Q: The target is coenzyme PQQ synthesis protein D (PqqD) from Eubacteriales, or possibly one domain of it: MIRKDLTIRYACGSYWIISTDVHLCTDASYHAPVMTNEAGYHIWNCLKKHFSIEETAETISGLYHISYENALQDTKEFILLLKQNGCMEEL

The starting binder is a nanobody: QVQLVESGGGSVQAGGSLRLSCAASGSGLIFLYMGWYRQAPGKQRELVAAINNGGGARYADFVKGRFTISRDNAKNTVYLQMNSLKPEDTAVYYCKAIAVDPEDLGNVYLYWGQGTQVTVSS

Co-folded model of the target and the binder:
């Protein structure tokens, strides 16, 4: 589950995951924007709509005409990026 | 409003064949993924076969080459050709689709059909 205080913005040729919660700026695990690309943006949108990892991979495979297995790997890598940067809810 | 309309279900003896169809009614969306799932009484719904809009198909292990999925992108219709049917294939078969708004590819939607009964007698 992606943290509810996060949003994604396009800027300077890339997508950026940023926090908009200025009232609770005490989370030391997330102080800088996280850069991603267009594929990451689409994975983000799927996860925000509560698609499963499998449903996200199905979406990505259709958007980019790649195999389901490659799209699943991309989805898992993006989720790992989110976890490593404190973007996931702790439960 | 998008609706998925399944057809082609029915009763058949073991070893027989059936062809399921699922047409997406309503328009304005790009259907990225269409697939078939099944649910037997007392069991969880499980994937049977799926195909993306580029033609990449995948199948559950229990299919073992007996079923073939295909789609007609112009009609937004997915087909499941089921050959060598077994009594354990008896289930309600559901169509599932994932679609995207061509004006905003970040807007994705998930749809389920109402299901069609497949019954395979021994």
């Amino acid at each position: 589950m992606i943290r509810k205080d996060l949003t994604i913005r396009y800027a300077c040729g890339s997508y950026w995951i940023i926090s908009t919660d200025v009232h609770l700026c005490t989370d030391a695990s997330y102080h800088a924007p996280v850069m991603t690309n267009e594929a990451g943006y689409h994975i983000w949108n799927c996860l925000k709509k509560h698609f499963s990892i499998e449903e996200t991979a199905e979406t990505i495979s259709g958007l980019y005409h790649i195999s389901y297995e490659n799209a699943l790997q991309d989805t898992k890598e993006f989720i790992l990026l989110l976890k490593q940067n404190g973007c996931m809810e702790e439960l | 409003q998008v609706q998925l309309v399944e057809s082609g279900g029915g009763s058949v003896q073991a070893g027989g064949s059936l062809r399921l169809s699922c047409a997406a009614s309503g328009s304005g969306l790009i259907f990225l993924y269409m697939g078939w799932y099944r649910q037997a009484p007392g069991k969880q719904r499980e994937l049977v076969a799926a195909i993306n809009n580029g033609g990449g198909a995948r199948y559950a292990d229990f299919v073992k080459g007996r079923f073939t999925i295909s789609r007609d992108n112009a009609k937004n219709t997915v087909y499941l050709q089921m050959n060598s049917l077994k009594p354990e294939d008896t289930a309600v078969y559901y169509c599932k689709a994932i679609a995207v708004d061509p004006e905003d590819l970040g807007n994705v939607y998930l749809y389920w059909g109402q299901g069609t009964q497949v019954t395979v007698s021994s």

Where is the site?

A: It covers target helix residues Y41, H42, N45, C46, K49, E55, E58, T59, S61, G62, L63 and Y68, plus loop residues F51, H65 and I66. Numbering runs sequentially along each chain, without an antibody scheme. All structures and binding effects here are computed, and none is measured.

Q: Binder L105, in CDR3, only grazes target H42. What does L105Q do?

A: Predicted binding is essentially unchanged, so the start remains the running best. Q105 makes a backbone hydrogen bond to target H42 and binder V108 gains packing on target T59, without evident benefit.

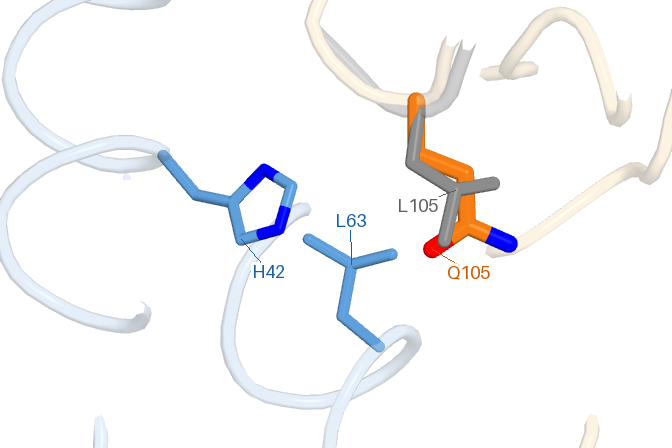
L105Q near target H42 and L63, with the old side chain gray, the new one orange and target residues blue. Only one of the repeated predictions is pictured each time, with dashes for its possible hydrogen bonds; the text goes by what most predictions agree on, which may be fewer bonds.

Q: And L105T, at that same light contact?

A: The calculation again shows no real preference. Threonine forms the same backbone bond, which suggests that the side chain matters little here.

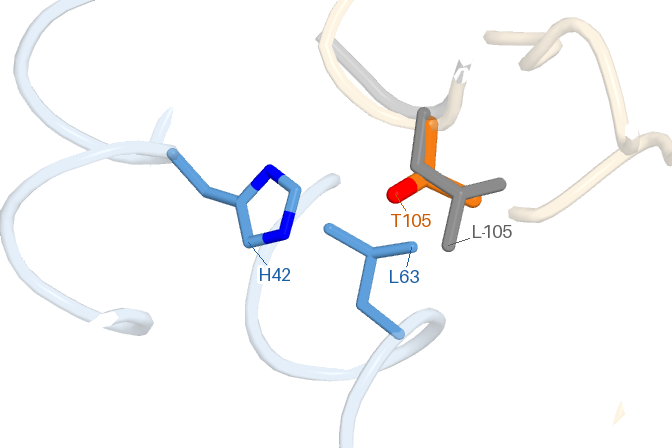
L105T beside target H42 and L63.

Q: In CDR2, binder N53 brushes target G62 and H65. How does N53Y fare?

A: It is strongly disfavored by the calculation. No reliable pose emerges, so there are no new contacts to inspect; the ring may be too large to lie against the helix end.

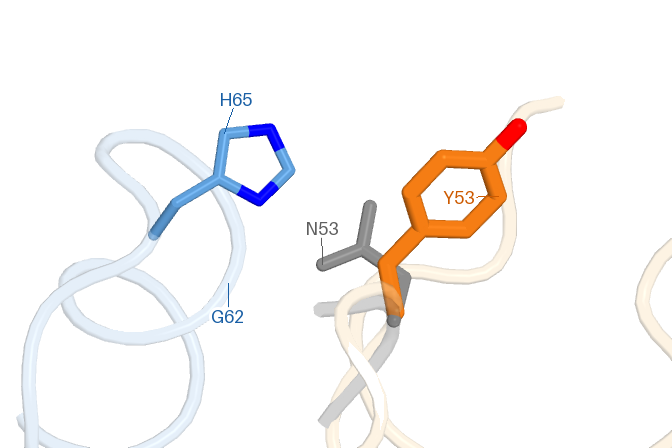
N53Y with target G62 and H65.

Q: Binder Y33, in CDR1, hydrogen-bonds to target E58 and packs against it. What about Y33R?

A: This variant is predicted to bind far more weakly and cannot be placed with confidence. Arginine could pair with glutamate, but binder R58 and K96 already form salt bridges to target E58, so another positive charge may crowd them.

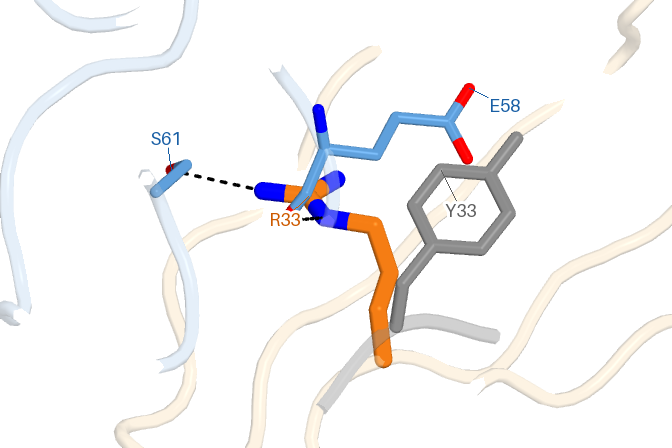
Y33R alongside target E58 and S61.

Q: Binder L32, also in CDR1, rests on target T59, G62 and L63. What happens with L32Y?

A: Predicted binding is much weaker, and the pose is uncertain. Target G62 has no side chain, probably leaving a shallow hollow that fits leucine better than a long aromatic group.

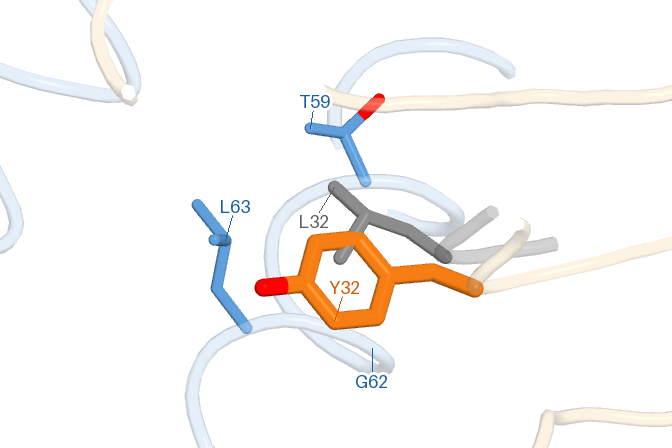
L32Y at target T59, G62 and L63.

Q: In CDR3, binder I98 packs against target E55, E58 and T59. How does I98Y compare?

A: The calculation heavily disfavors it and finds no dependable arrangement. The space against this helix may be shaped too closely around isoleucine to admit a ring.

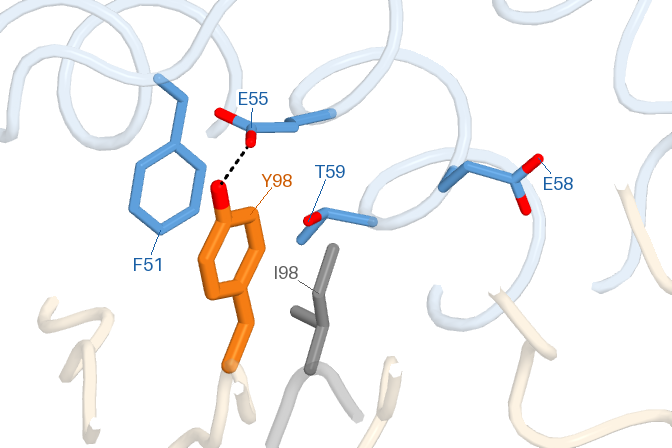
I98Y among target F51, E55, E58 and T59.

Q: Back at binder L32, on target T59, G62 and L63, what does L32N give?

A: Far weaker predicted binding, again without a trustworthy pose. Asparagine is near leucine's size but polar. Together with the tyrosine result, this suggests the spot needs both nonpolar character and a suitable size.

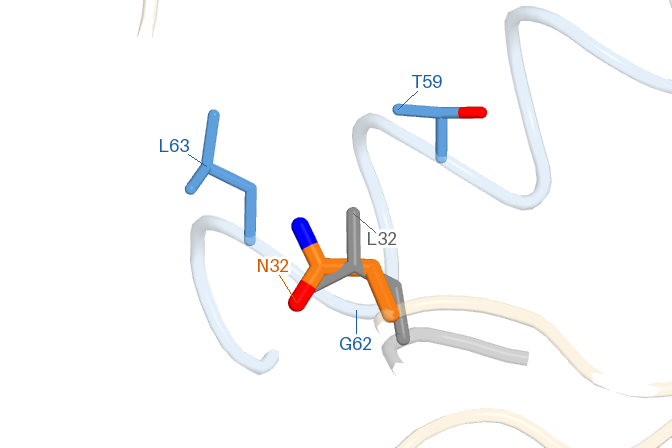
L32N facing target T59, G62 and L63.

Q: Binder D101, in CDR3, has no lasting contact with the target. What comes of D101P?

A: It is predicted to bind more tightly and becomes the running best. P101 makes no steady contact either, but binder G106 gains a backbone hydrogen bond to target N45, and binder N107 bonds to target K49. Proline may hold the loop in a useful shape, though removing the negative charge could also contribute.

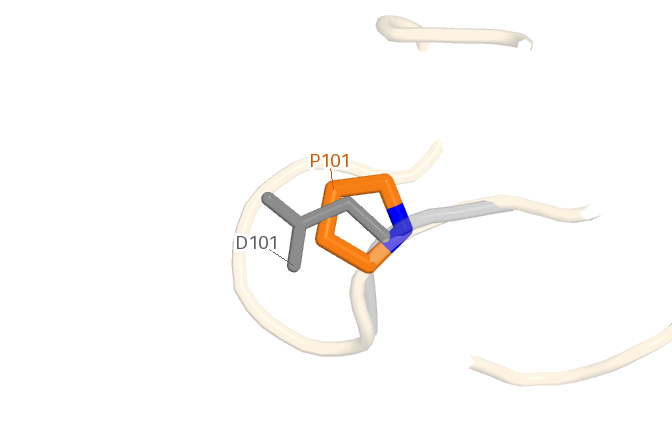
D101P, with no target residue close enough to draw.

Q: Binder G106 now has that backbone bond to target N45. What does G106E do?

A: Predicted binding is weaker than for the running best. E106 hydrogen-bonds to target Y41 and packs on Y41 and N45, but the backbone bond disappears. Binder V108 trades target C46 for T59, and binder I98 loses target E55. The loop may need glycine's flexibility to settle well.

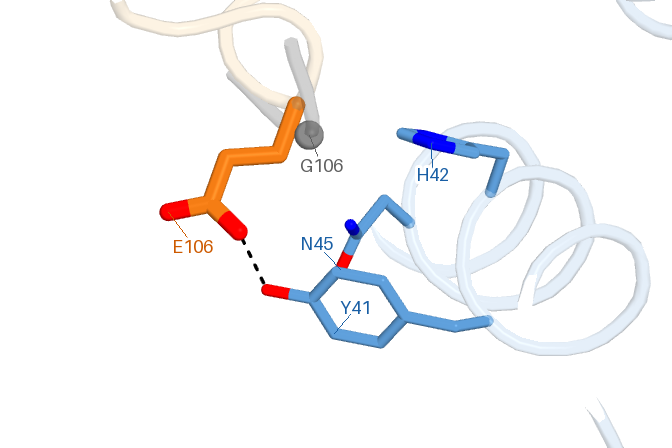
G106E near target Y41, H42 and N45.

Q: In the running best, binder I98 lies against target F51, E55 and T59. What about I98L?

A: The calculation disfavors it by a wide margin. L98 keeps target F51 but exchanges E55 and T59 for E58. Binder L105 gains a backbone bond to target H42, and binder V108 again moves from target C46 to T59. Since tyrosine also fares poorly, isoleucine's particular branching probably matters beyond being nonpolar.

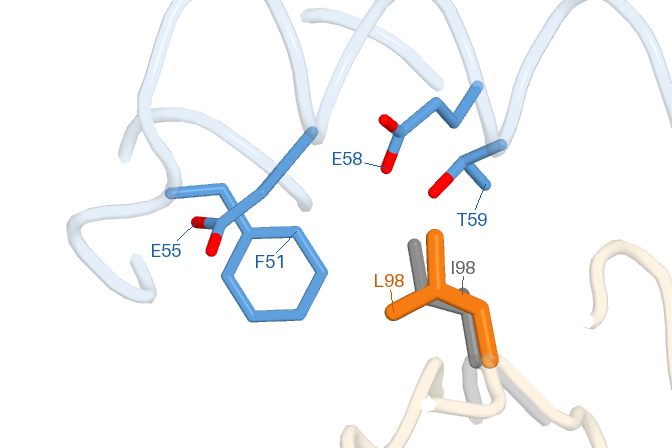
I98L with target F51, E55, E58 and T59.

Q: Binder G54, in CDR2, is just within reach of target H65. How does G54S fare?

A: Predicted binding stays level, and glycine is kept. Serine hydrogen-bonds to target H65, but a bond at the edge of the site may merely replace one to water.

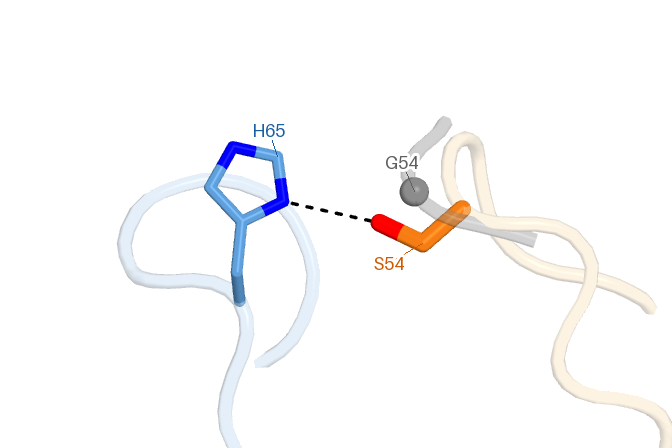
G54S next to target H65.

Q: Binder V108, in CDR3, packs on target C46 and F51, and its backbone bonds to target K49. What happens with V108P?

A: This replacement is favored by the calculation and joins D101P in the running best. P108 keeps the backbone bond and packs on target K49, F51 and T59. In CDR2, binder N52 gains hydrogen bonds to the backbone of target S61 and I66. The ring plausibly stiffens the loop while filling a largely nonpolar patch.

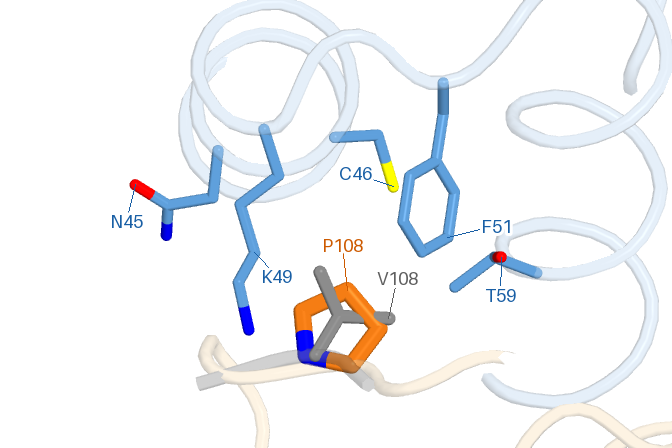
V108P amid target N45, C46, K49, F51 and T59.

Q: Binder Y33 still bonds to and packs on target E58. What does Y33N change?

A: Predicted binding is about the same, so tyrosine stays. N33 keeps the packing without the hydrogen bond. Binder N52 swaps its bonds to the target backbone for one to target S61, binder N53 loses its bond to target H65, and binder R58 and K96 gain packing on target E58 and E55, respectively. Tyrosine's bond therefore seems dispensable.

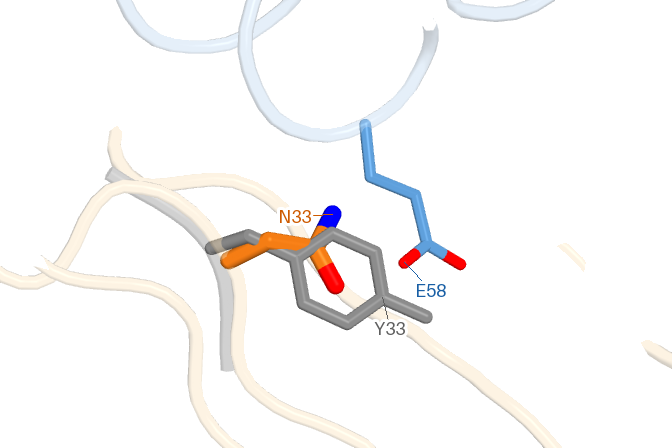
Y33N beside target E58.

Q: Binder P102, in CDR3, makes no consistent target contact. What about P102A?

A: The calculation is indifferent, and the running best stands. Alanine has no steady contact either, so this proline appears unnecessary for shaping the loop.

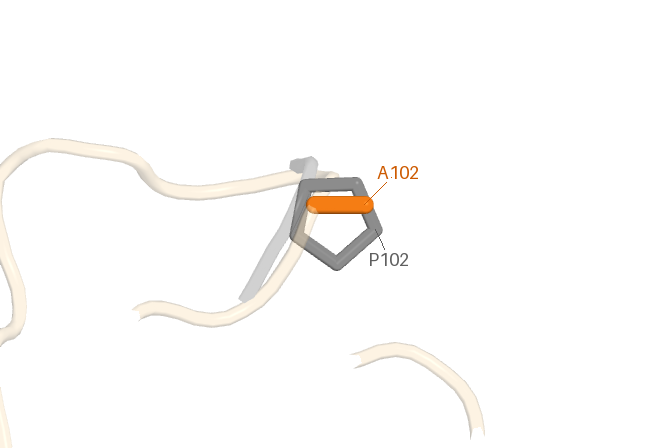
P102A, with no target residue near enough to show.

Q: How does Y33R fare in the present running best, where binder Y33 bonds to and rests on target E58?

A: It is predicted to bind more weakly, though this time it has a pose. R33 packs on target E58 and hydrogen-bonds to target S61 without forming a salt bridge, while binder N52 loses its bond to the backbone of target I66. Because asparagine is tolerated, arginine's length or charge is a likelier cause than the missing tyrosine.

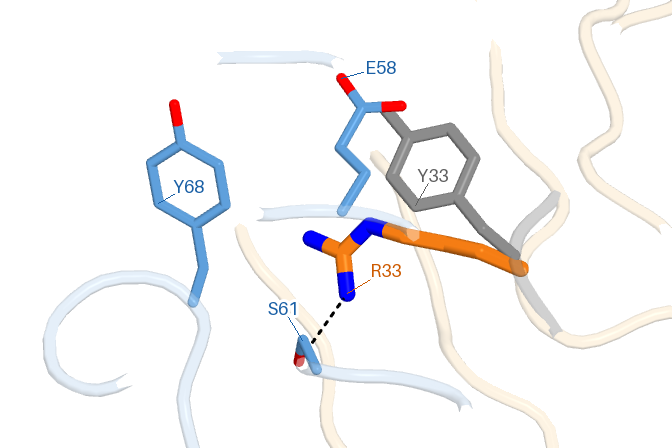
Y33R with target E58, S61 and Y68.

Q: Binder L110, in CDR3, packs against target E55. What does L110A do?

A: It makes little difference to predicted binding, and leucine is retained. A110 only skims target F51 and E55. Binder N52 gains a hydrogen bond to target S61, and binder Y33 loses its bond to target E58. Leucine's packing here seems to contribute little.

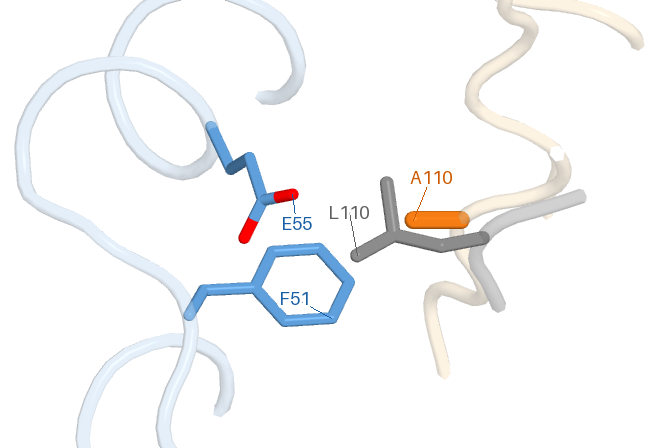
L110A near target F51 and E55.

Q: Which design is best overall?

A: The one carrying D101P and V108P. It is predicted to bind far more tightly than the start, although its modelled interface is only moderately certain.

Its sequence is: QVQLVESGGGSVQAGGSLRLSCAASGSGLIFLYMGWYRQAPGKQRELVAAINNGGGARYADFVKGRFTISRDNAKNTVYLQMNSLKPEDTAVYYCKAIAVPPEDLGNPYLYWGQGTQVTVSS

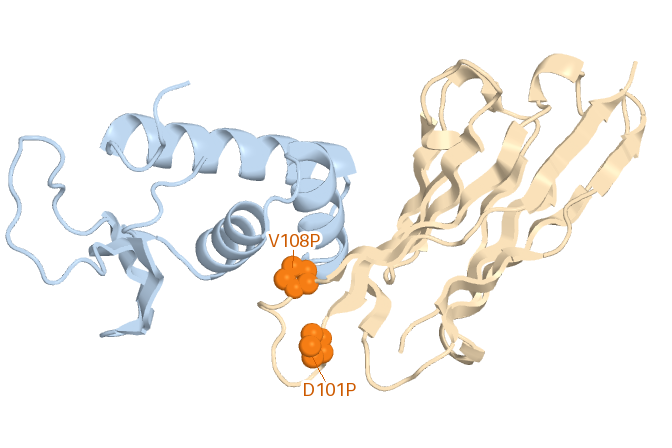
The final complex, with the target pale blue, the binder pale orange and the side chains that differ from the start as orange spheres.

Q: What does this target want from a binder?

A: The predictions favor closely fitting aliphatic side chains against the helix: leucine at binder position 32, on target T59, G62 and L63, and isoleucine at 98, on target E58 and T59. In CDR3 they favor proline at 101 and 108 and glycine at 106, with the loop hydrogen-bonding to target N45 and K49.

In the final model, target E58 forms salt bridges with binder R58 and K96 and hydrogen bonds with binder Y33 and framework Y37. Binder K96 also pairs with target E55, while binder N52 and N53 bond to the target around S61, H65 and I66. Of these binder residues, only Y33 and N53 are tested by replacement.

The calculation argues against tyrosine at binder 32, 53 or 98, asparagine at 32, leucine at 98, arginine at 33 and glutamate at 106. It tolerates the replacements tried at 54, 102, 105 and 110, and an extra hydrogen bond at the rim brings no clear predicted gain.